# A minibinder against the ribosomal silencing factor RsfS

The starting design is a 93-residue minibinder that lays two helices and their connecting loop against the ribosomal silencing factor RsfS from the Terrabacteria group. All structures and binding effects here are computed, not measured.

Target sequence: MSTHQSLAWALKAANAAEAKKGEDILILDMQDVTLVADYFVIVSGHNVIQVESIADAVEEALAEFGAELLHRSGRDRAHWVLLDYGSVVVHVFTDQERVYYNLERLWGDARWVPRKEAATIGGHVPPGSLAPS

Starting design: MRRRRMTNKELLIELGKAIRRMIDDGYDEAHLRVYKRALKEQGKRVLKDMGEEVAKVERLEIGDDTLRFEAKDEDGRPIAVYEVKDGKVRRIQ

Backbone model:
Amino acid sequence: MSTHQSLAWALKAANAAEAKKGEDILILDMQDVTLVADYFVIVSGHNVIQVESIADAVEEALAEFGAELLHRSGRDRAHWVLLDYGSVVVHVFTDQERVYYNLERLWGDARWVPRKEAATIGGHVPPGSLAPS
Amino acid sequence: MRRRRMTNKELLIELGKAIRRMIDDGYDEAHLRVYKRALKEQGKRVLKDMGEEVAKVERLEIGDDTLRFEAKDEDGRPIAVYEVKDGKVRRIQ
Repeated sequence: MSTHQSLAWALKAANAAEAKKGEDILILDMQDVTLVADYFVIVSGHNVIQVESIADAVEEALAEFGAELLHRSGRDRAHWVLLDYGSVVVHVFTDQERVYYNLERLWGDARWVPRKEAATIGGHVPPGSLAPS
Repeated sequence: MRRRRMTNKELLIELGKAIRRMIDDGYDEAHLRVYKRALKEQGKRVLKDMGEEVAKVERLEIGDDTLRFEAKDEDGRPIAVYEVKDGKVRRIQ
């Protein structure tokens, strides 16, 4: 339950979402913005079917990684599925729902965590390697 | 092109609006919980900016154009009730 574990969960979720063709994947560092979570992961799907597929893949990947899902919100055919892991919250949206709620603007003070460095280190997401400013 | 940082009060107002939209769109309590926790935390920050000695914020009432909440001390005793309306935060009880 360390900060490094929370980042590892966020990166694992982002990679699982990408594997299901999730788009515009964003990790927000919430640690200095709110006490609700350490990280938000935001991803788009093209339609409610893909949103559900992405959410299911994220849930499976994080369960294999040992993360406990506290709450899943968003019913079948949902335009916004929320997966609450406590220190990490994953948001899977259709494009239209994402634009409407505009979480990136709402949480504009949060730092964006770059994913590219982890993707270039041999396919594993090492803790802490994605935090350059 | 850098976005201006929202003040603590501005973020409180925007969180209330977002939760109102979520309620209107039929999202359930499990979906809202994350944002309600953030709203309570943000309410505490705003009250501390105003000089209040607050331990926690509870009893959110999220209306169409108002937000009300209760401030409590460390013992869970009510201190005051606040209302956010028209971009202003004021004590109403």

On binder helix 1, L11 and L15 meet target L106 and W107, while R21 and M22 lie against target Y101. Loop residue Y27 touches target W80 and Y101. On helix 2, Y35 sits among target W80, H91, L103 and W107, and E41 and R45 reach the target's V33–L35 loop segment. Each mutant is compared with the parent sequence, meaning the best design so far.

## 1. R5K+H31S+Y35A

With R5K+H31S+Y35A, predicted affinity falls sharply relative to the parent sequence. No reliable binding pose emerges. Binder R5 originally touches target D109, and the rings of binder H31 and Y35 both lean on target W80. Removing those rings plausibly hollows out the interface, though no substitution is isolated here.

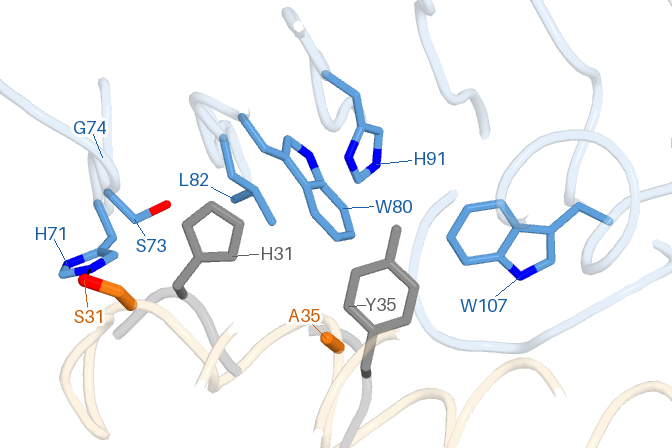
H31S and Y35A near target S73, W80 and W107, with old side chains gray, new ones orange and target residues blue. Throughout, dashed lines are the polar contacts of just the one model drawn; the text follows the consensus of the predictions, so the two can differ.

## 2. E41I

E41I does not appreciably move predicted binding. The glutamate hydrogen-bonds to target T34 and the L35 backbone, whereas isoleucine only rests against L35. Those bonds may be worth little, or nonpolar contact may compensate. The parent sequence keeps E41.

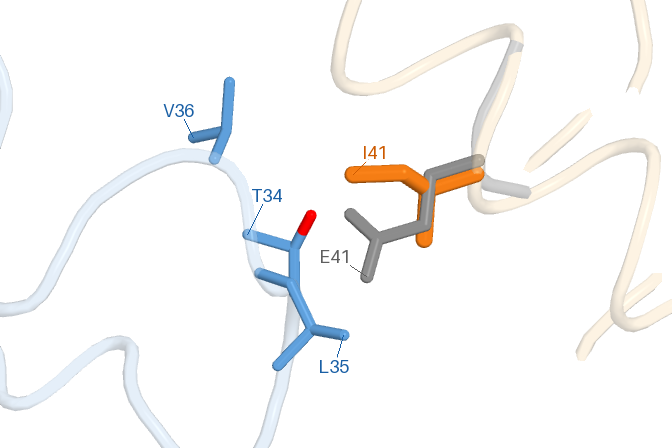
E41I beside target T34, L35 and V36.

## 3. E41F

For E41F, the predicted call is essentially unchanged binding. Phenylalanine gives up the same hydrogen bonds and spreads across target V33, T34 and L35. The wider contact brings no evident benefit, suggesting a tolerant position, and E41 stays.

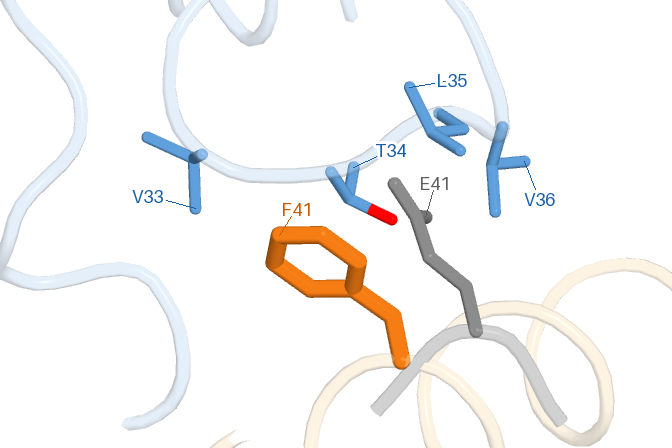
E41F beside target V33, T34, L35 and V36.

## 4. R21Y+E41I+R45Q

Mutant R21Y+E41I+R45Q is modelled as a weaker binder and is set aside. Binder R21 lies along target Y100 and Y101, with a backbone hydrogen bond to the latter, but tyrosine only grazes Y101. Glutamine at 45 loses the bond to the target V33 backbone, while binder A38 gains contact with target V36. Since E41I alone is neutral, losing one or both arginines is the likelier cause.

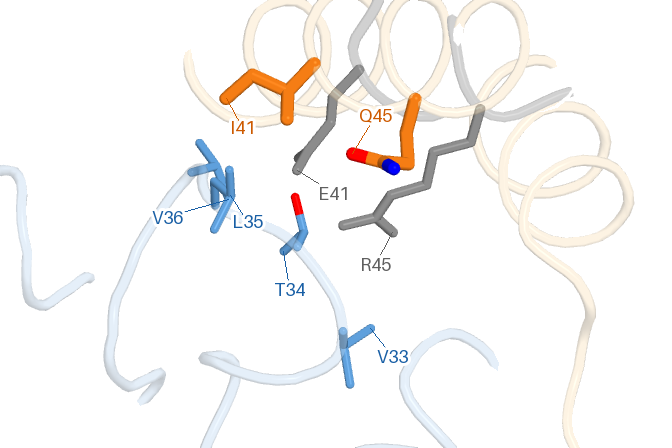
E41I and R45Q near target V33 through V36.

## 5. A18I+R37Q+E41R

If the binder takes on A18I+R37Q+E41R, its engagement is expected to be impaired. Binder I18 meets target Y101, Q37 retains contact with target V36, and R41 forms a salt bridge with target D109. However, the pose shifts, and despite new hydrogen bonds, binder R5, M6 and L15 lose their packing against target D109, L106 and W107, respectively. These losses may outweigh the gains, and none of the substitutions is kept.

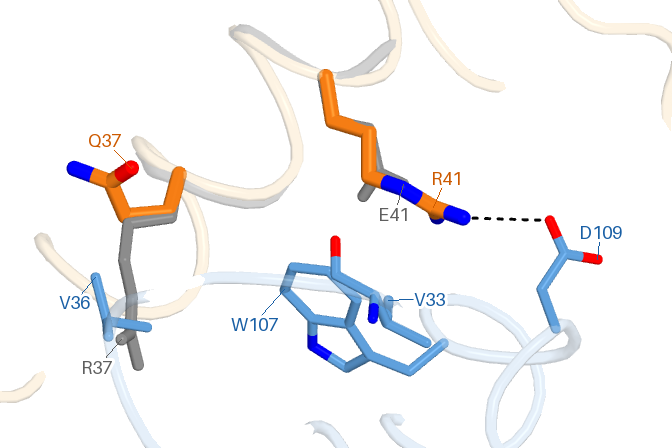
E41R and R37Q near target V33, V36 and D109, with the old binder overlaid on the new pose.

## 6. R45W

Per the model, R45W probably lowers affinity. Arginine donates a hydrogen bond to the target V33 backbone, while tryptophan merely brushes target T34. A long, flexible donor seems to reach this loop better than a rigid ring, and R45 stays.

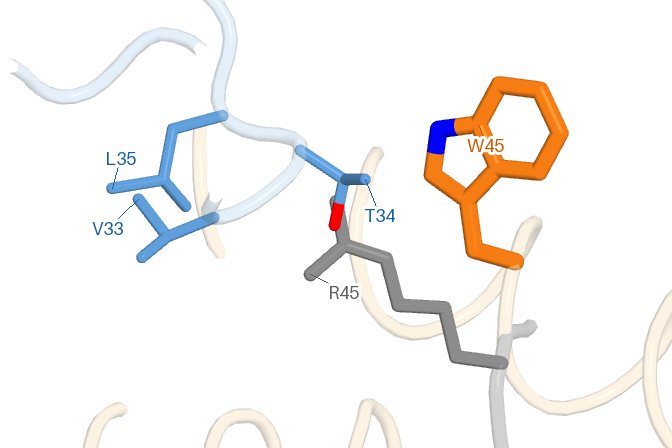
R45W near target V33, T34 and L35.

## 7. R5N

Following R5N, predicted affinity is maintained. Arginine in the binder's N-terminal loop touches target D109, and asparagine finds no lasting partner, so that contact appears dispensable. The parent sequence is unchanged.

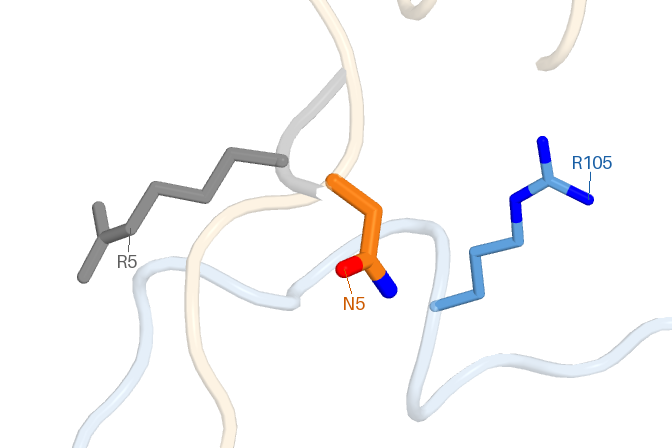
R5N and target R105, with the old binder overlaid on the new pose.

## 8. M22V

M22V severely impairs predicted binding and is dropped. Methionine on helix 1 spans target W80 and Y101, but valine reaches only Y101. The binder shifts, losing the contacts of R5 with target D109 and L15 with target W107, along with R21's backbone hydrogen bond to target Y101. A short, branched side chain probably cannot seat the helix against this aromatic surface.

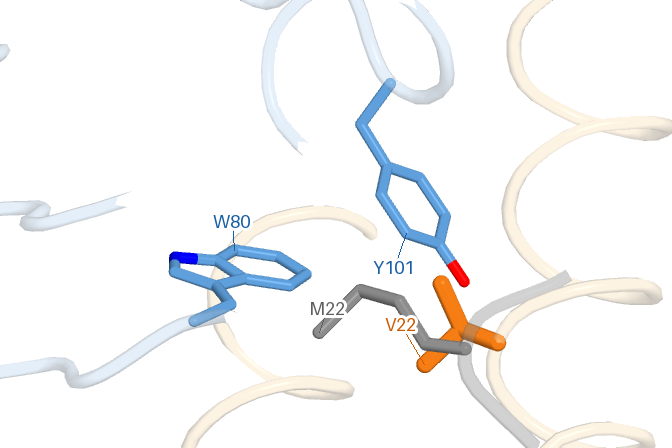
M22V beside target W80 and Y101.

## 9. H31T

The prediction for H31T is enhanced binding. Threonine, early in helix 2, preserves histidine's packing against target W80 and L82, although binder positions 28 and 31 both lose hydrogen bonds to target S73 in this model. The smaller residue may fit more comfortably, but the contacts do not explain the gain. H31T enters the parent sequence.

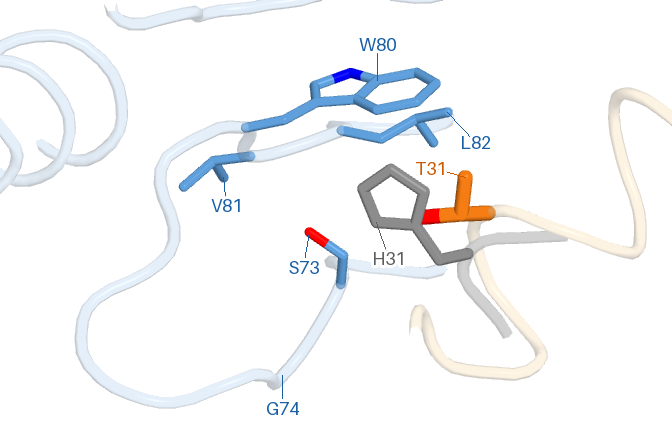
H31T near target S73, W80 and L82.

## 10. R5D+E14R+A38K

Mutant R5D+E14R+A38K behaves computationally as a badly compromised binder and is discarded. It cannot be placed on the target with confidence. R5D puts an acid near target D109, E14R reverses a charge that pairs with target R105, and A38K puts a charge where alanine meets target W107. Any of these could contribute.

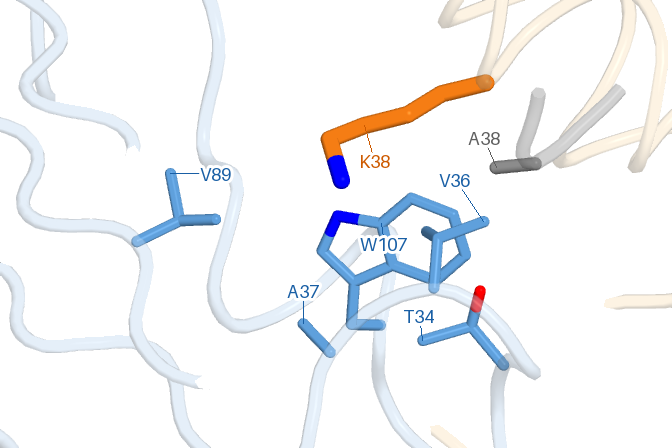
A38K near target V36, A37 and W107.

## 11. Y35T

With Y35T, engagement of the target is predicted to be greatly impaired. No dependable pose remains. Threonine is presumably too short to fill the space that tyrosine occupies among target W80, H91, L103 and W107. This single substitution marks binder Y35, which stays, as a likely anchor, and its loss could also account for mutant 1.

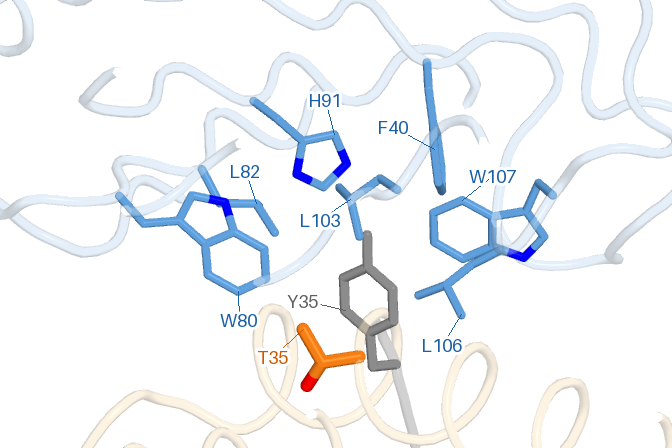
Y35T among target W80, H91, L103 and W107.

## 12. Y27Q

According to the model, Y27Q probably boosts affinity. Glutamine keeps tyrosine's packing against target W80 and Y101 and its hydrogen bond to target E97, then adds a bond to Y101. Binder D25 also gains a bond to target Y100, and A38 touches target V36. An amide, both donor and acceptor, seems well suited to this polar rim. Y27Q joins H31T in the parent sequence.

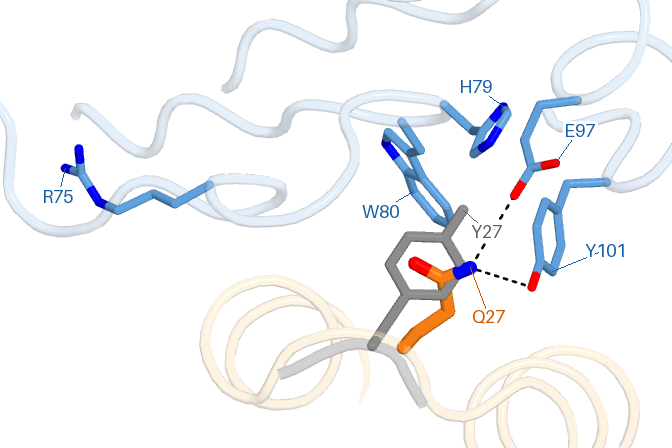
Y27Q near target W80, E97 and Y101.

## 13. M6R

After M6R, computed affinity stays about level with the parent sequence. In that parent, binder M6 makes a backbone hydrogen bond to target D109. Arginine keeps it, adding a salt bridge with D109 and a bond to the target L106 backbone. Competition from water may limit what these are worth, and M6R is not carried forward.

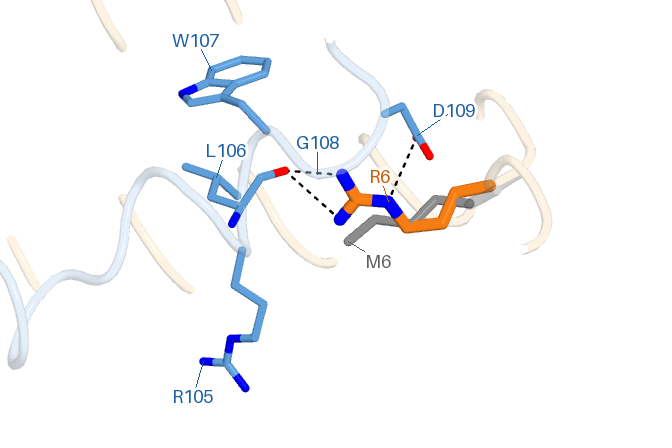
M6R near target L106, W107 and D109.

## 14. M6R+T31N+Y35M

M6R+T31N+Y35M weakens predicted binding and is not adopted. Binder R6 repeats its contacts from mutant 13. N31 matches T31, which in the current parent touches target W80 and L82 and hydrogen-bonds to target S73. Methionine at 35 keeps only target W107, losing W80, H91 and L103. That makes Y35M the leading suspect, although it is not tested alone.

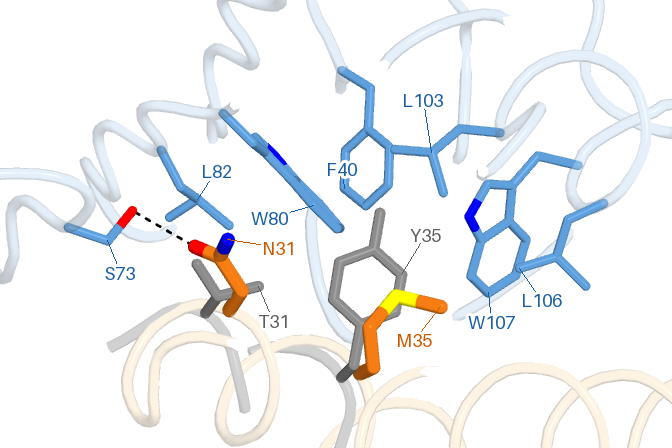
Y35M and T31N near target S73, W80, L103 and W107.

## 15. Q27Y+T31H+Y35Q

For Q27Y+T31H+Y35Q, the predicted call is greatly reduced binding. The first two substitutions undo earlier gains, and glutamine at 35 only skims target W80, L82 and H91. A polar amide probably replaces the ring poorly, but its cost cannot be separated from that of the reversions. The parent sequence stands.

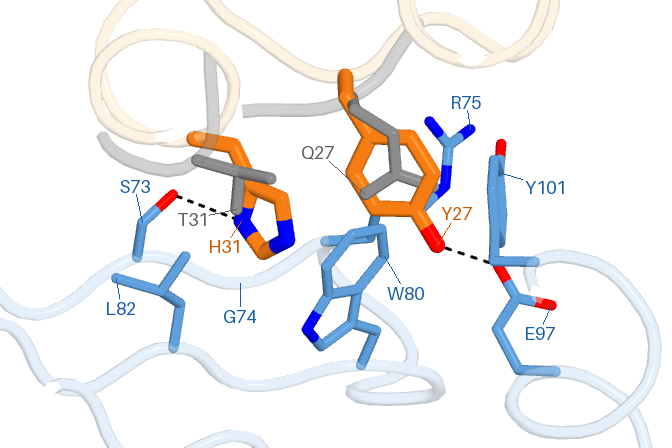
Q27Y and T31H near target S73, W80, E97 and Y101.

## 16. A18F+A30V+A38F

Mutant A18F+A30V+A38F is modelled as an improved binder. Where binder A18 hardly reaches target L106, F18 nestles against target W80, Y101, L103 and L106. V30 adds target H71 to its contact with S73. F38 extends beyond target V36 and W107 to T34, A37 and F40.

Some contacts go, including binder M22 with target Y101 and binder T31 with target L82. Covering more nonpolar surface likely outweighs this, though no single substitution can take the credit. All three are kept.

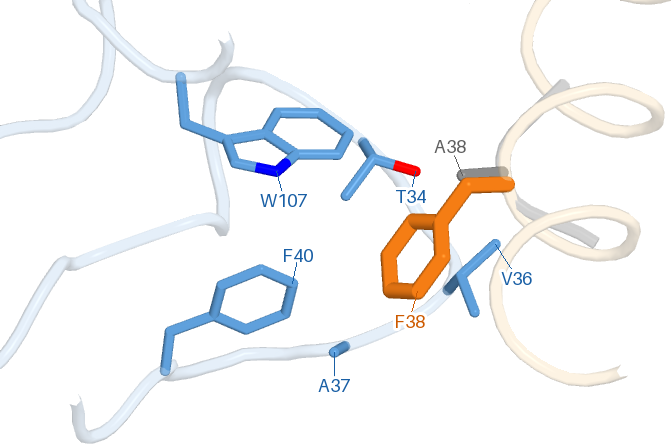
A38F among target T34, V36, A37, F40 and W107.

## The resulting design

The best design overall is mutant 16, which carries A18F+Y27Q+A30V+H31T+A38F relative to the start. It is predicted to bind far better than the starting design, with a confidently modelled interface.

Final sequence: MRRRRMTNKELLIELGKFIRRMIDDGQDEVTLRVYKRFLKEQGKRVLKDMGEEVAKVERLEIGDDTLRFEAKDEDGRPIAVYEVKDGKVRRIQ

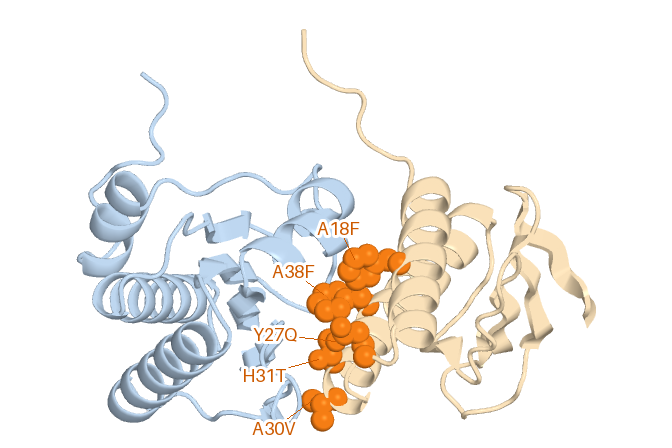
The whole final complex, with the target pale blue, the binder pale orange and side chains that differ from the start as orange spheres.

## What RsfS wants from a binder

The predictions favor large hydrophobic side chains over the target surface formed by W80, Y101, L103, L106 and W107. Binder Y35 and M22 have the clearest support, since shortening either alone is very costly. L11 and L15 add nonpolar contact, and phenylalanines at 18 and 38 are favored as a set with V30.

Around that core, the models prefer glutamine at binder position 27 for target E97 and Y101, a compact threonine at 31, and arginine at 45 to reach the target V33 backbone. R21 is probably worth keeping too. Binder positions 5, 6 and 41 tolerate the single substitutions tried but gain nothing from them.

The predictions argue against removing the ring at 35, shortening 22 or placing tryptophan at 45. More tentatively, they disfavor a charge at 38, like charges facing target R105 or D109, and new polar contacts that come at the expense of helix 1 packing.